Side-chain substitutions in a nanobody against an SCP2 domain-containing protein

The target was an SCP2 domain-containing protein from Bacillales.

Target sequence: MRFARPSTEEVFAMIDAALKHDPAAAKGKEGVYQFDLQGEDGGIFQMIIDENGGRAVKGAEKEPNVILILEADHFKDLVAKELNPTVAFMSGKLKIKGNMGLALKLQTLLNSVNF

Starting nanobody, numbered sequentially rather than by an antibody scheme: QVQLVETGGGLVQPGGSLRLSCTASGFISNLRLMRWVRQAPGKGLEWLSGILIKNGITTYADSVKGRFTISRDNAKNTLYLQMNSLQPDDTAVYFCAAYRPRGGGGGGPNDPREYWGQGTQVTVSS

Backbone model:
Amino acid sequence: MRFARPSTEEVFAMIDAALKHDPAAAKGKEGVYQFDLQGEDGGIFQMIIDENGGRAVKGAEKEPNVILILEADHFKDLVAKELNPTVAFMSGKLKIKGNMGLALKLQTLLNSVNF
Amino acid sequence: QVQLVETGGGLVQPGGSLRLSCTASGFISNLRLMRWVRQAPGKGLEWLSGILIKNGITTYADSVKGRFTISRDNAKNTLYLQMNSLQPDDTAVYFCAAYRPRGGGGGGPNDPREYWGQGTQVTVSS
């Protein structure tokens, strides 16, 4: 039985819990970040950040300000700090549509869920 | 190399409770995540709960929120799953799993990111 790493749903549950645990970590990063995760264990997920903090959900609950498109395994590498977001973007592993300013804040935001 | 050993499974009546234990040993200093996963007869793996080692944040699948509680005793390197209000649909083999990232691309292809116990059977039946 092979279970190489946490599922995408599990990772987003951890992100949701972390954002709720420390709402201040999301300050200055308000917006709707959509993750279009491709491949096996992929799916659509959102981080929704407002002035009161953040949460993460499965699906597309709100109109996104920025959409990040990448393989589910690469997303998991980003969260685990095994893949640098700048390197992922420059190598074509990460594609970004919409508000690039919010995309640049993503690394700092994911640091708040540091595994 | 990390070894995980689950204990505490058994037969319980509907509505009952059990506490599962998972003791970690070996090279455990850089584990980042521990979790519980189950496999019911004829079904795939279902993630139940996880705990981040660094800060103790816990997460739960919707199917078990309010009934199951994950916790960890750092001194004993033991992970727990308290299971309450058990029903026949909770019958499964329960696995403990631990995750260790490779760290910045180091470790090579033979350095596993995950470790699993052998599982413990939980049966909920009248």
């Amino acid at each position: 039985m092979r279970f190489a790493r946490p599922s995408t749903e599990e990772v987003f549950a951890m992100i949701d819990a972390a954002l709720k645990h420390d709402p201040a970590a999301a300050k200055g990063k308000e917006g709707v970040y959509q993750f279009d995760l491709q491949g096996e264990d992929g799916g659509i997920f959102q981080m929704i950040i407002d002035e009161n903090g953040g949460r993460a959900v499965k699906g597309a609950e709100k109109e996104p300000n920025v959409i990040l498109i990448l393989e589910a395994d690469h997303f998991k590498d980003l969260v685990a700090k095994e893949l640098n977001p700048t390197v992922a973007f420059m190598s074509g592993k990460l594609k970004i549509k919409g508000n690039m300013g919010l995309a640049l804040k993503l690394q700092t935001l994911l640091n708040s869920v540091n595994f | 190399q990390v070894q995980l050993v689950e204990t505490g499974g058994g037969l319980v009546q509907p509505g009952g409770s059990l506490r599962l234990s998972c003791t970690a040993s070996g090279f455990i200093s850089n584990l980042r995540l521990m979790r519980w996963v189950r496999q019911a007869p004829g079904k795939g793996l279902e993630w139940l709960s996880g705990i981040l080692i660094k800060n103790g944040i816990t997460t739960y699948a919707d199917s078990v929120k309010g009934r199951f509680t994950i916790s960890r005793d750092n001194a004993k390197n033991t992970l727990y799953l308290q299971m309450n209000s058990l029903q026949p649909d909770d019958t499964a083999v329960y696995f403990c799993a631990a995750y260790r990232p490779r760290g910045g691309g180091g470790g090579g292809p033979n350095d596993p990111r995950e470790y699993w116990g052998q599982g413990t059977q939980v049966t909920v039946s009248s």

All structures and effects of sequence changes were inferred from computer predictions, not measured.

1. R35Y scored far below the starting design. In the binder's CDR1, R35 had rested against target P6 and formed a salt bridge with target E10. Tyrosine has no positive charge to offer that glutamate, which may be why the mutant could not be placed reliably on the target. Arginine stayed.

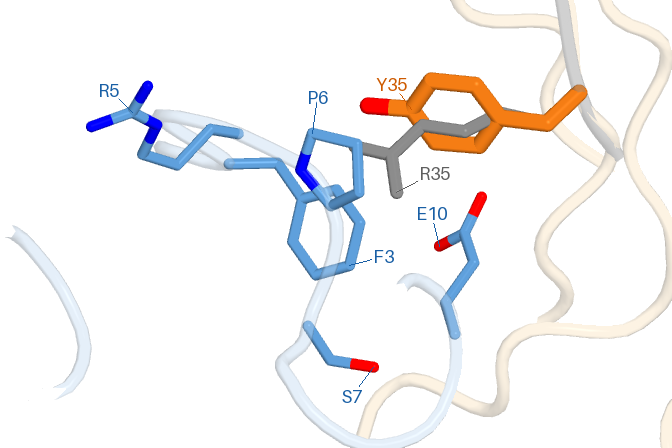
R35Y laid onto the earlier design's pose near target P6 and E10, with the old side chain gray, the new one orange and target residues blue. These views use one predicted model apiece and draw its polar contacts as dashes; the text follows the consensus of the predictions, so the two can differ.

2. E114D, in CDR3, increased predicted affinity, and this mutant became the parent sequence. The glutamate had touched target F3 and A4 and hydrogen-bonded to the backbone of A4 and R5. Aspartate simply lay against A4 and R5, while binder L52 gained contact with target M14. The shorter acid may have fitted more comfortably, but with hydrogen bonds lost, the contacts did not clearly explain the gain.

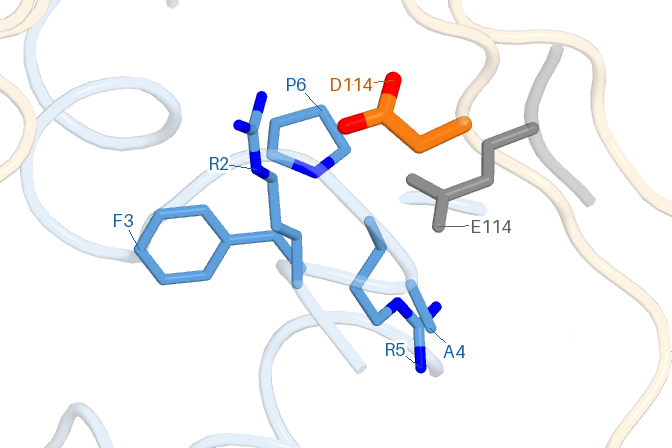
E114D beside target F3, A4 and R5.

3. L52N, in CDR2, was predicted to be harmless, with no real benefit either. Leucine had touched target M14 and F115, whereas the polar asparagine reached only M14. The hydrophobic contact with F115 therefore seemed dispensable in this background. The parent sequence kept leucine.

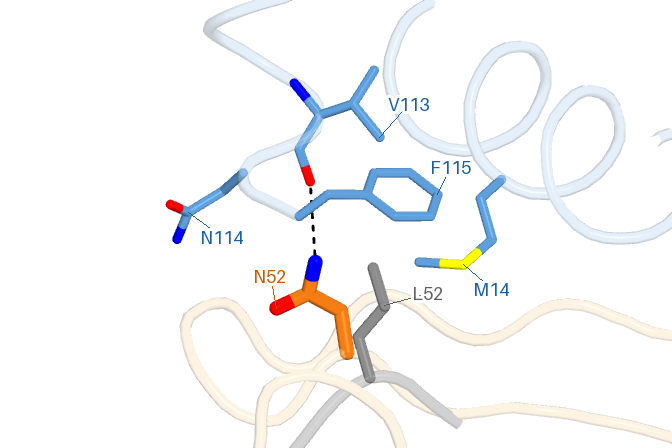
L52N with target M14, N114 and F115.

4. N30G and R32K in CDR1, together with G104S in CDR3, were predicted to be helpful, and all three were carried forward. K32 still lay against target F115 but lacked arginine's hydrogen bond to its backbone, and binder P101 picked up target A80. Positions 30 and 104 had no consistent target contact before or after. An effect on loop shape was possible, but no single substitution could be credited.

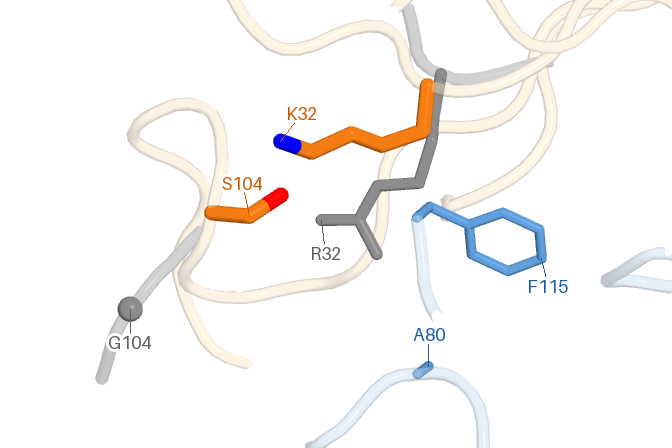
R32K and G104S with target A80 and F115.

5. The CDR3 substitutions Y99H, R102Y and D114E sharply decreased predicted affinity and were discarded. In the parent sequence, Y99 had sat against target R5, P6 and F115, the backbone of R102 had hydrogen-bonded to target E82, and D114 had touched target A4 and R5. The mutant had no dependable binding geometry, so the damage could not be traced to one position.

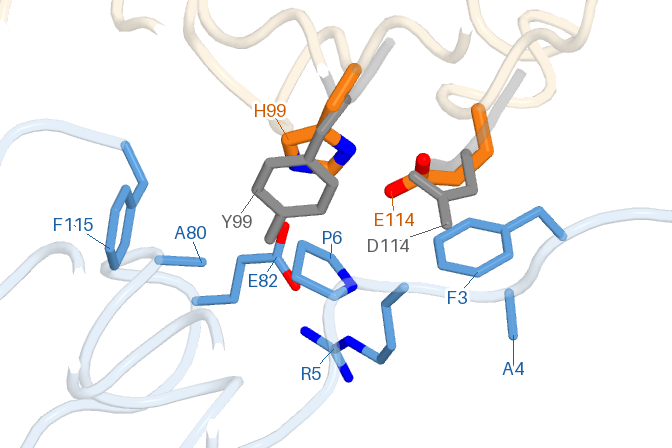
D114E and Y99H among target A4, R5, P6 and F115.

6. Combining Y99H, G103Y and S104G in CDR3 put the mutant far below the parent sequence. No convincing complex emerged. Of the replaced residues, only Y99 had made steady target contacts, so the smaller, more polar histidine shared with mutant 5 was a natural suspect. Replacing the flexible G103 could also have disturbed the loop.

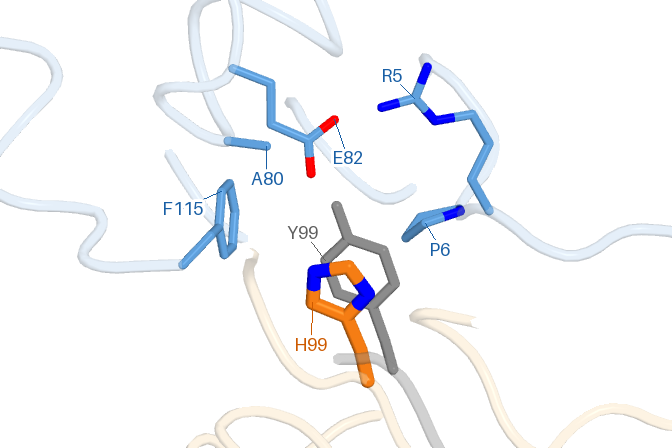
Y99H near target R5, P6 and F115.

7. R35I, R102I and D114V were expected to reduce affinity greatly and were not kept. Branched hydrophobic side chains replaced three charged ones, and the binder's placement became uncertain. Isoleucine could not reproduce the R35 salt bridge to target E10, and valine removed the acid beside target R5. R102 had bonded to target E82 through its backbone, making the cost of that side-chain change harder to judge.

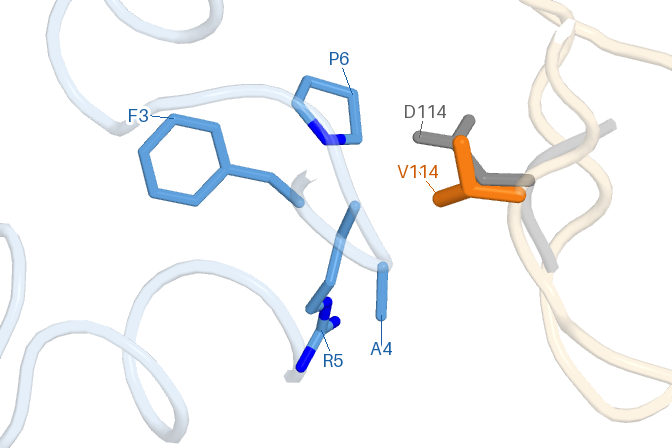
D114V next to target F3, A4, R5 and P6.

8. Pairing R35W with the CDR2 substitution T58F was predicted to be very harmful. T58 had only grazed target A17, whereas R35 had paired with target E10, and the mutant found no well-defined position on the target. Losing that charge pair was again a plausible cause, although either bulky ring might also have crowded its surroundings.

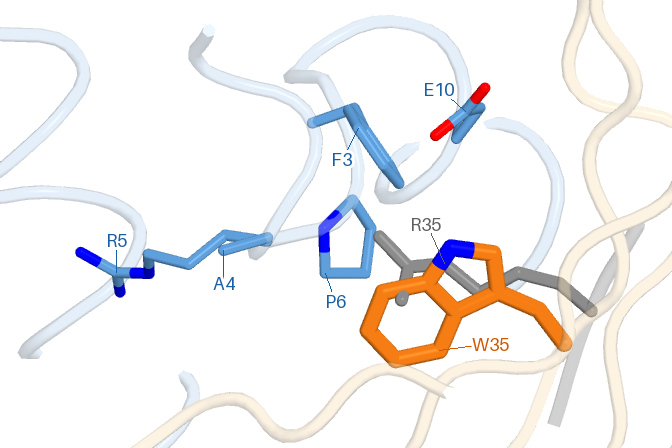
R35W with target P6 and E10.

9. With R35N, T59A and R113W, predicted affinity fell steeply. Besides the R35 link to target E10, the parent sequence had salt bridges from R113 in CDR3 to target D77 and E82, and contacts from T59 in CDR2 to target A13 and M14. The mutant gave no trustworthy complex. Removing both positive charges probably suited these acidic sites poorly, though the smaller alanine may have contributed.

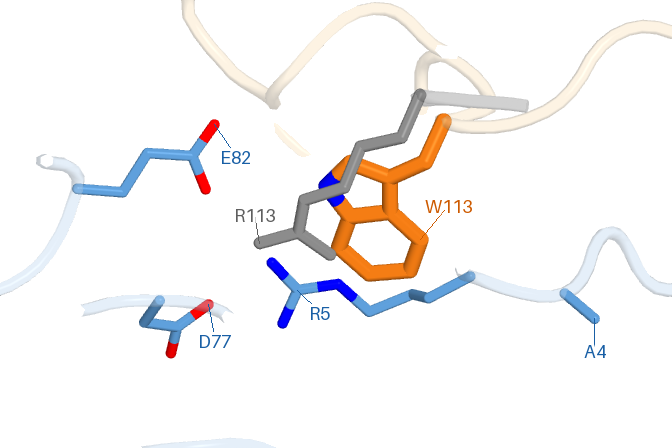
R113W near target R5, D77 and E82.

10. L33F in CDR1 plus Y99R scored far below the parent sequence, which remained mutant 4. Both original residues had leaned on target P6, with L33 also reaching target M14, and Y99 reaching target R5 and F115. The new contacts could not be modelled with confidence. A larger ring at 33 or a positive charge near target R5 could each have been responsible.

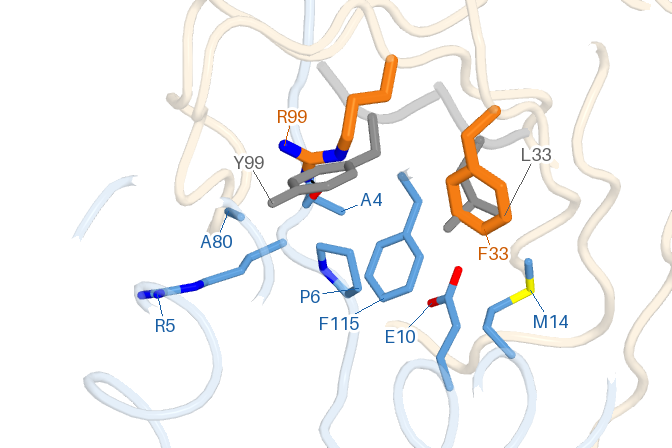
Y99R and L33F around target R5, P6, M14 and F115.

11. L52N and I57L, both in CDR2, were expected to enhance affinity greatly, giving a new parent sequence. Position 52 traded contact with target F115 for contact with M14 and a hydrogen bond to the backbone of target N114. L57 kept target A18 and H21 but let go of A17. Elsewhere, binder D114 and W116 gained hydrogen bonds to the backbone of target R5 and F3, respectively, and binder W47 reached target E9, while binder L33, R35 and P101 shed some packing. Since L52N alone had been neutral in an earlier background, leucine's different branching may have let the binder settle where the asparagine amide became useful.

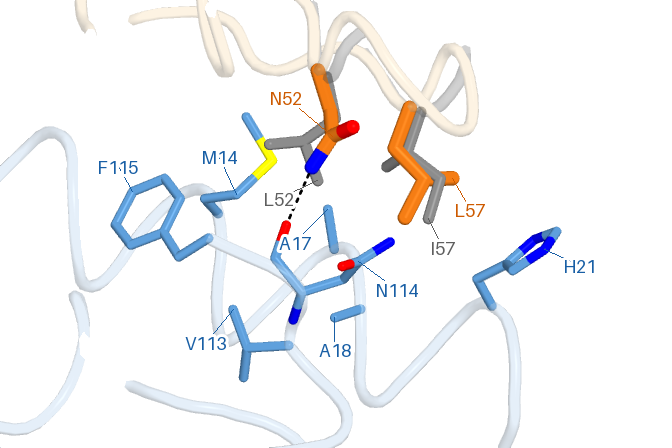
I57L and L52N with target M14, A18, H21 and N114.

12. Y99W alone caused a large decrease in predicted affinity. Tyrosine had touched only target P6 in this parent sequence, and tryptophan added A80 and F115. However, binder D114 lost its hydrogen bonds to target A4 and R5, and binder L45 lost target R2. The larger ring apparently gained local packing at the expense of the fit along the target's N-terminal segment.

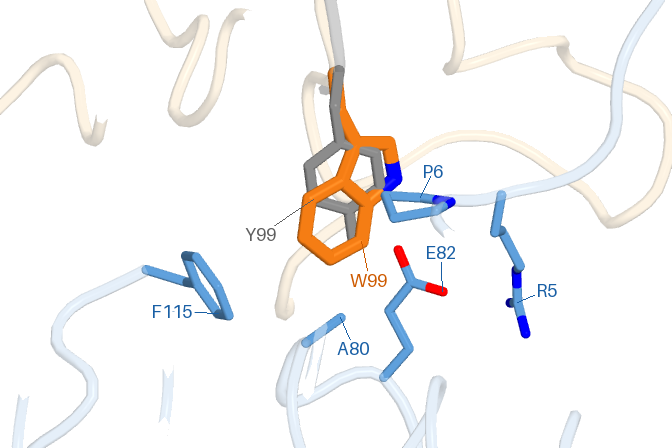
Y99W among target P6, A80 and F115.

13. K32Q with R102Y was predicted to be strongly harmful. The local contacts did not explain this: Q32 kept target F115 and added a hydrogen bond to its backbone, while Y102 engaged target E82 just as arginine had. Farther away, backbone hydrogen bonds from binder D114 to target A4 and from binder G117 to target R2 disappeared. Those losses, or the removal of two positive charges, may have mattered.

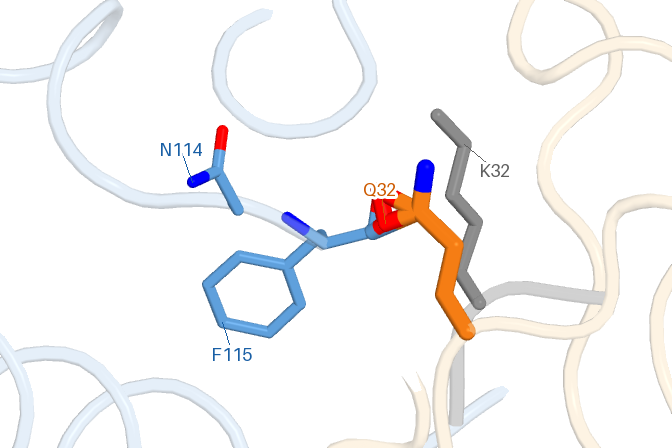
K32Q beside target N114 and F115.

14. The single substitution R113Q scored far below the parent sequence. Arginine had formed salt bridges with target D77 and E82 despite lying against the like-charged target R5. Glutamine only brushed R5 and E82, and binder D114 and W116 lost their hydrogen bonds to target R5 and F3. Attraction to the two acids seemed to outweigh any repulsion from R5.

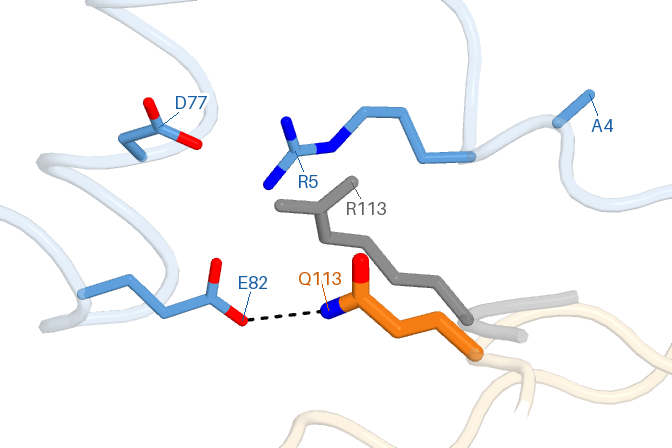
R113Q with target R5, D77 and E82.

15. L57I and R102K were expected to reduce affinity substantially. Isoleucine touched target A17 instead of A18 while keeping H21, and lysine preserved the contacts with target E82. Binder N52 lost target M14, L33 lost target P6, and D114 lost its backbone bond to target A4. This fitted the idea that branching at 57 influenced how the binder sat, although R102K could not be excluded.

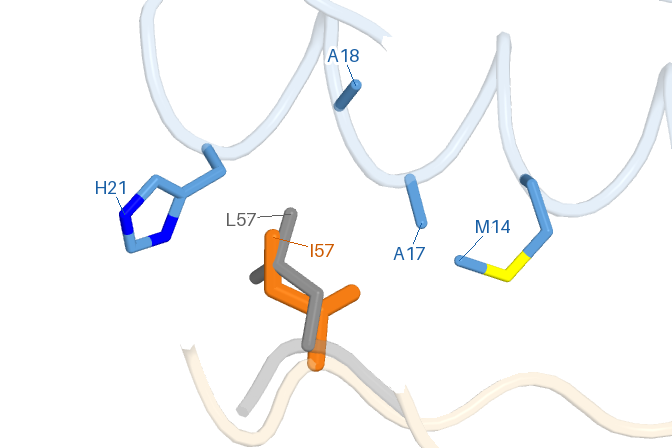
L57I alongside target A17, A18 and H21.

16. K54E in CDR2, combined with Y99S and R102Y, greatly decreased predicted affinity. Position 54 barely reached target N114 either way, but the small S99 lost tyrosine's contact with target P6, and Y102 moved from target E82 to F115. The binder shifted, taking its L33 and R35 off P6 and bringing its D62 near the like-charged target E9, with a backbone hydrogen bond between them. Losing the ring at 99 may have permitted the shift.

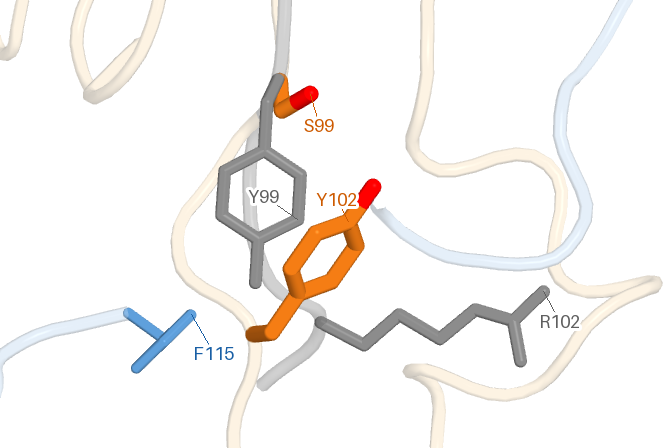
R102Y and Y99S with target F115, the old binder laid onto the new pose.

The best design was mutant 11, which scored far above the start and carried N30G, R32K, L52N, I57L, G104S and E114D.

Final sequence: QVQLVETGGGLVQPGGSLRLSCTASGFISGLKLMRWVRQAPGKGLEWLSGINIKNGLTTYADSVKGRFTISRDNAKNTLYLQMNSLQPDDTAVYFCAAYRPRGSGGGGPNDPRDYWGQGTQVTVSS

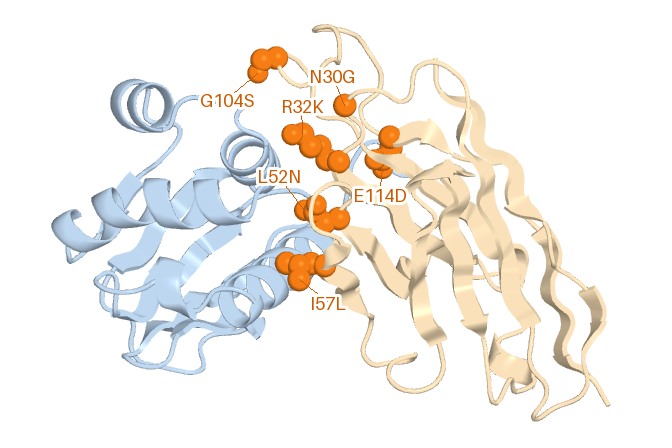
The final complex, with the target pale blue, the binder pale orange and side chains that differ from the start as orange spheres.

Against this target, the predictions favored long, positive side chains facing its acids: binder R35 for target E10, and binder R113 for target D77 and E82. They also favored tyrosine at 99 against target P6. Every mutant that replaced one of these three fared far worse, including a single substitution at each. Aspartate was preferred to glutamate at binder 114, and CDR2 did best with N52 and L57 together, an amide for the backbone of target N114 and a leucine for target A18 and H21.

K32 and R102 belonged to the favored design, but neither was tested alone. Framework residues L45, W116 and G117 lined the target's first three residues, and W47 met its helix around E10, though none was varied. The predictions argued against removing the salt bridges, resizing the ring at 99, or adding local contacts at the cost of the final design's hydrogen bonds to the target's N-terminal segment.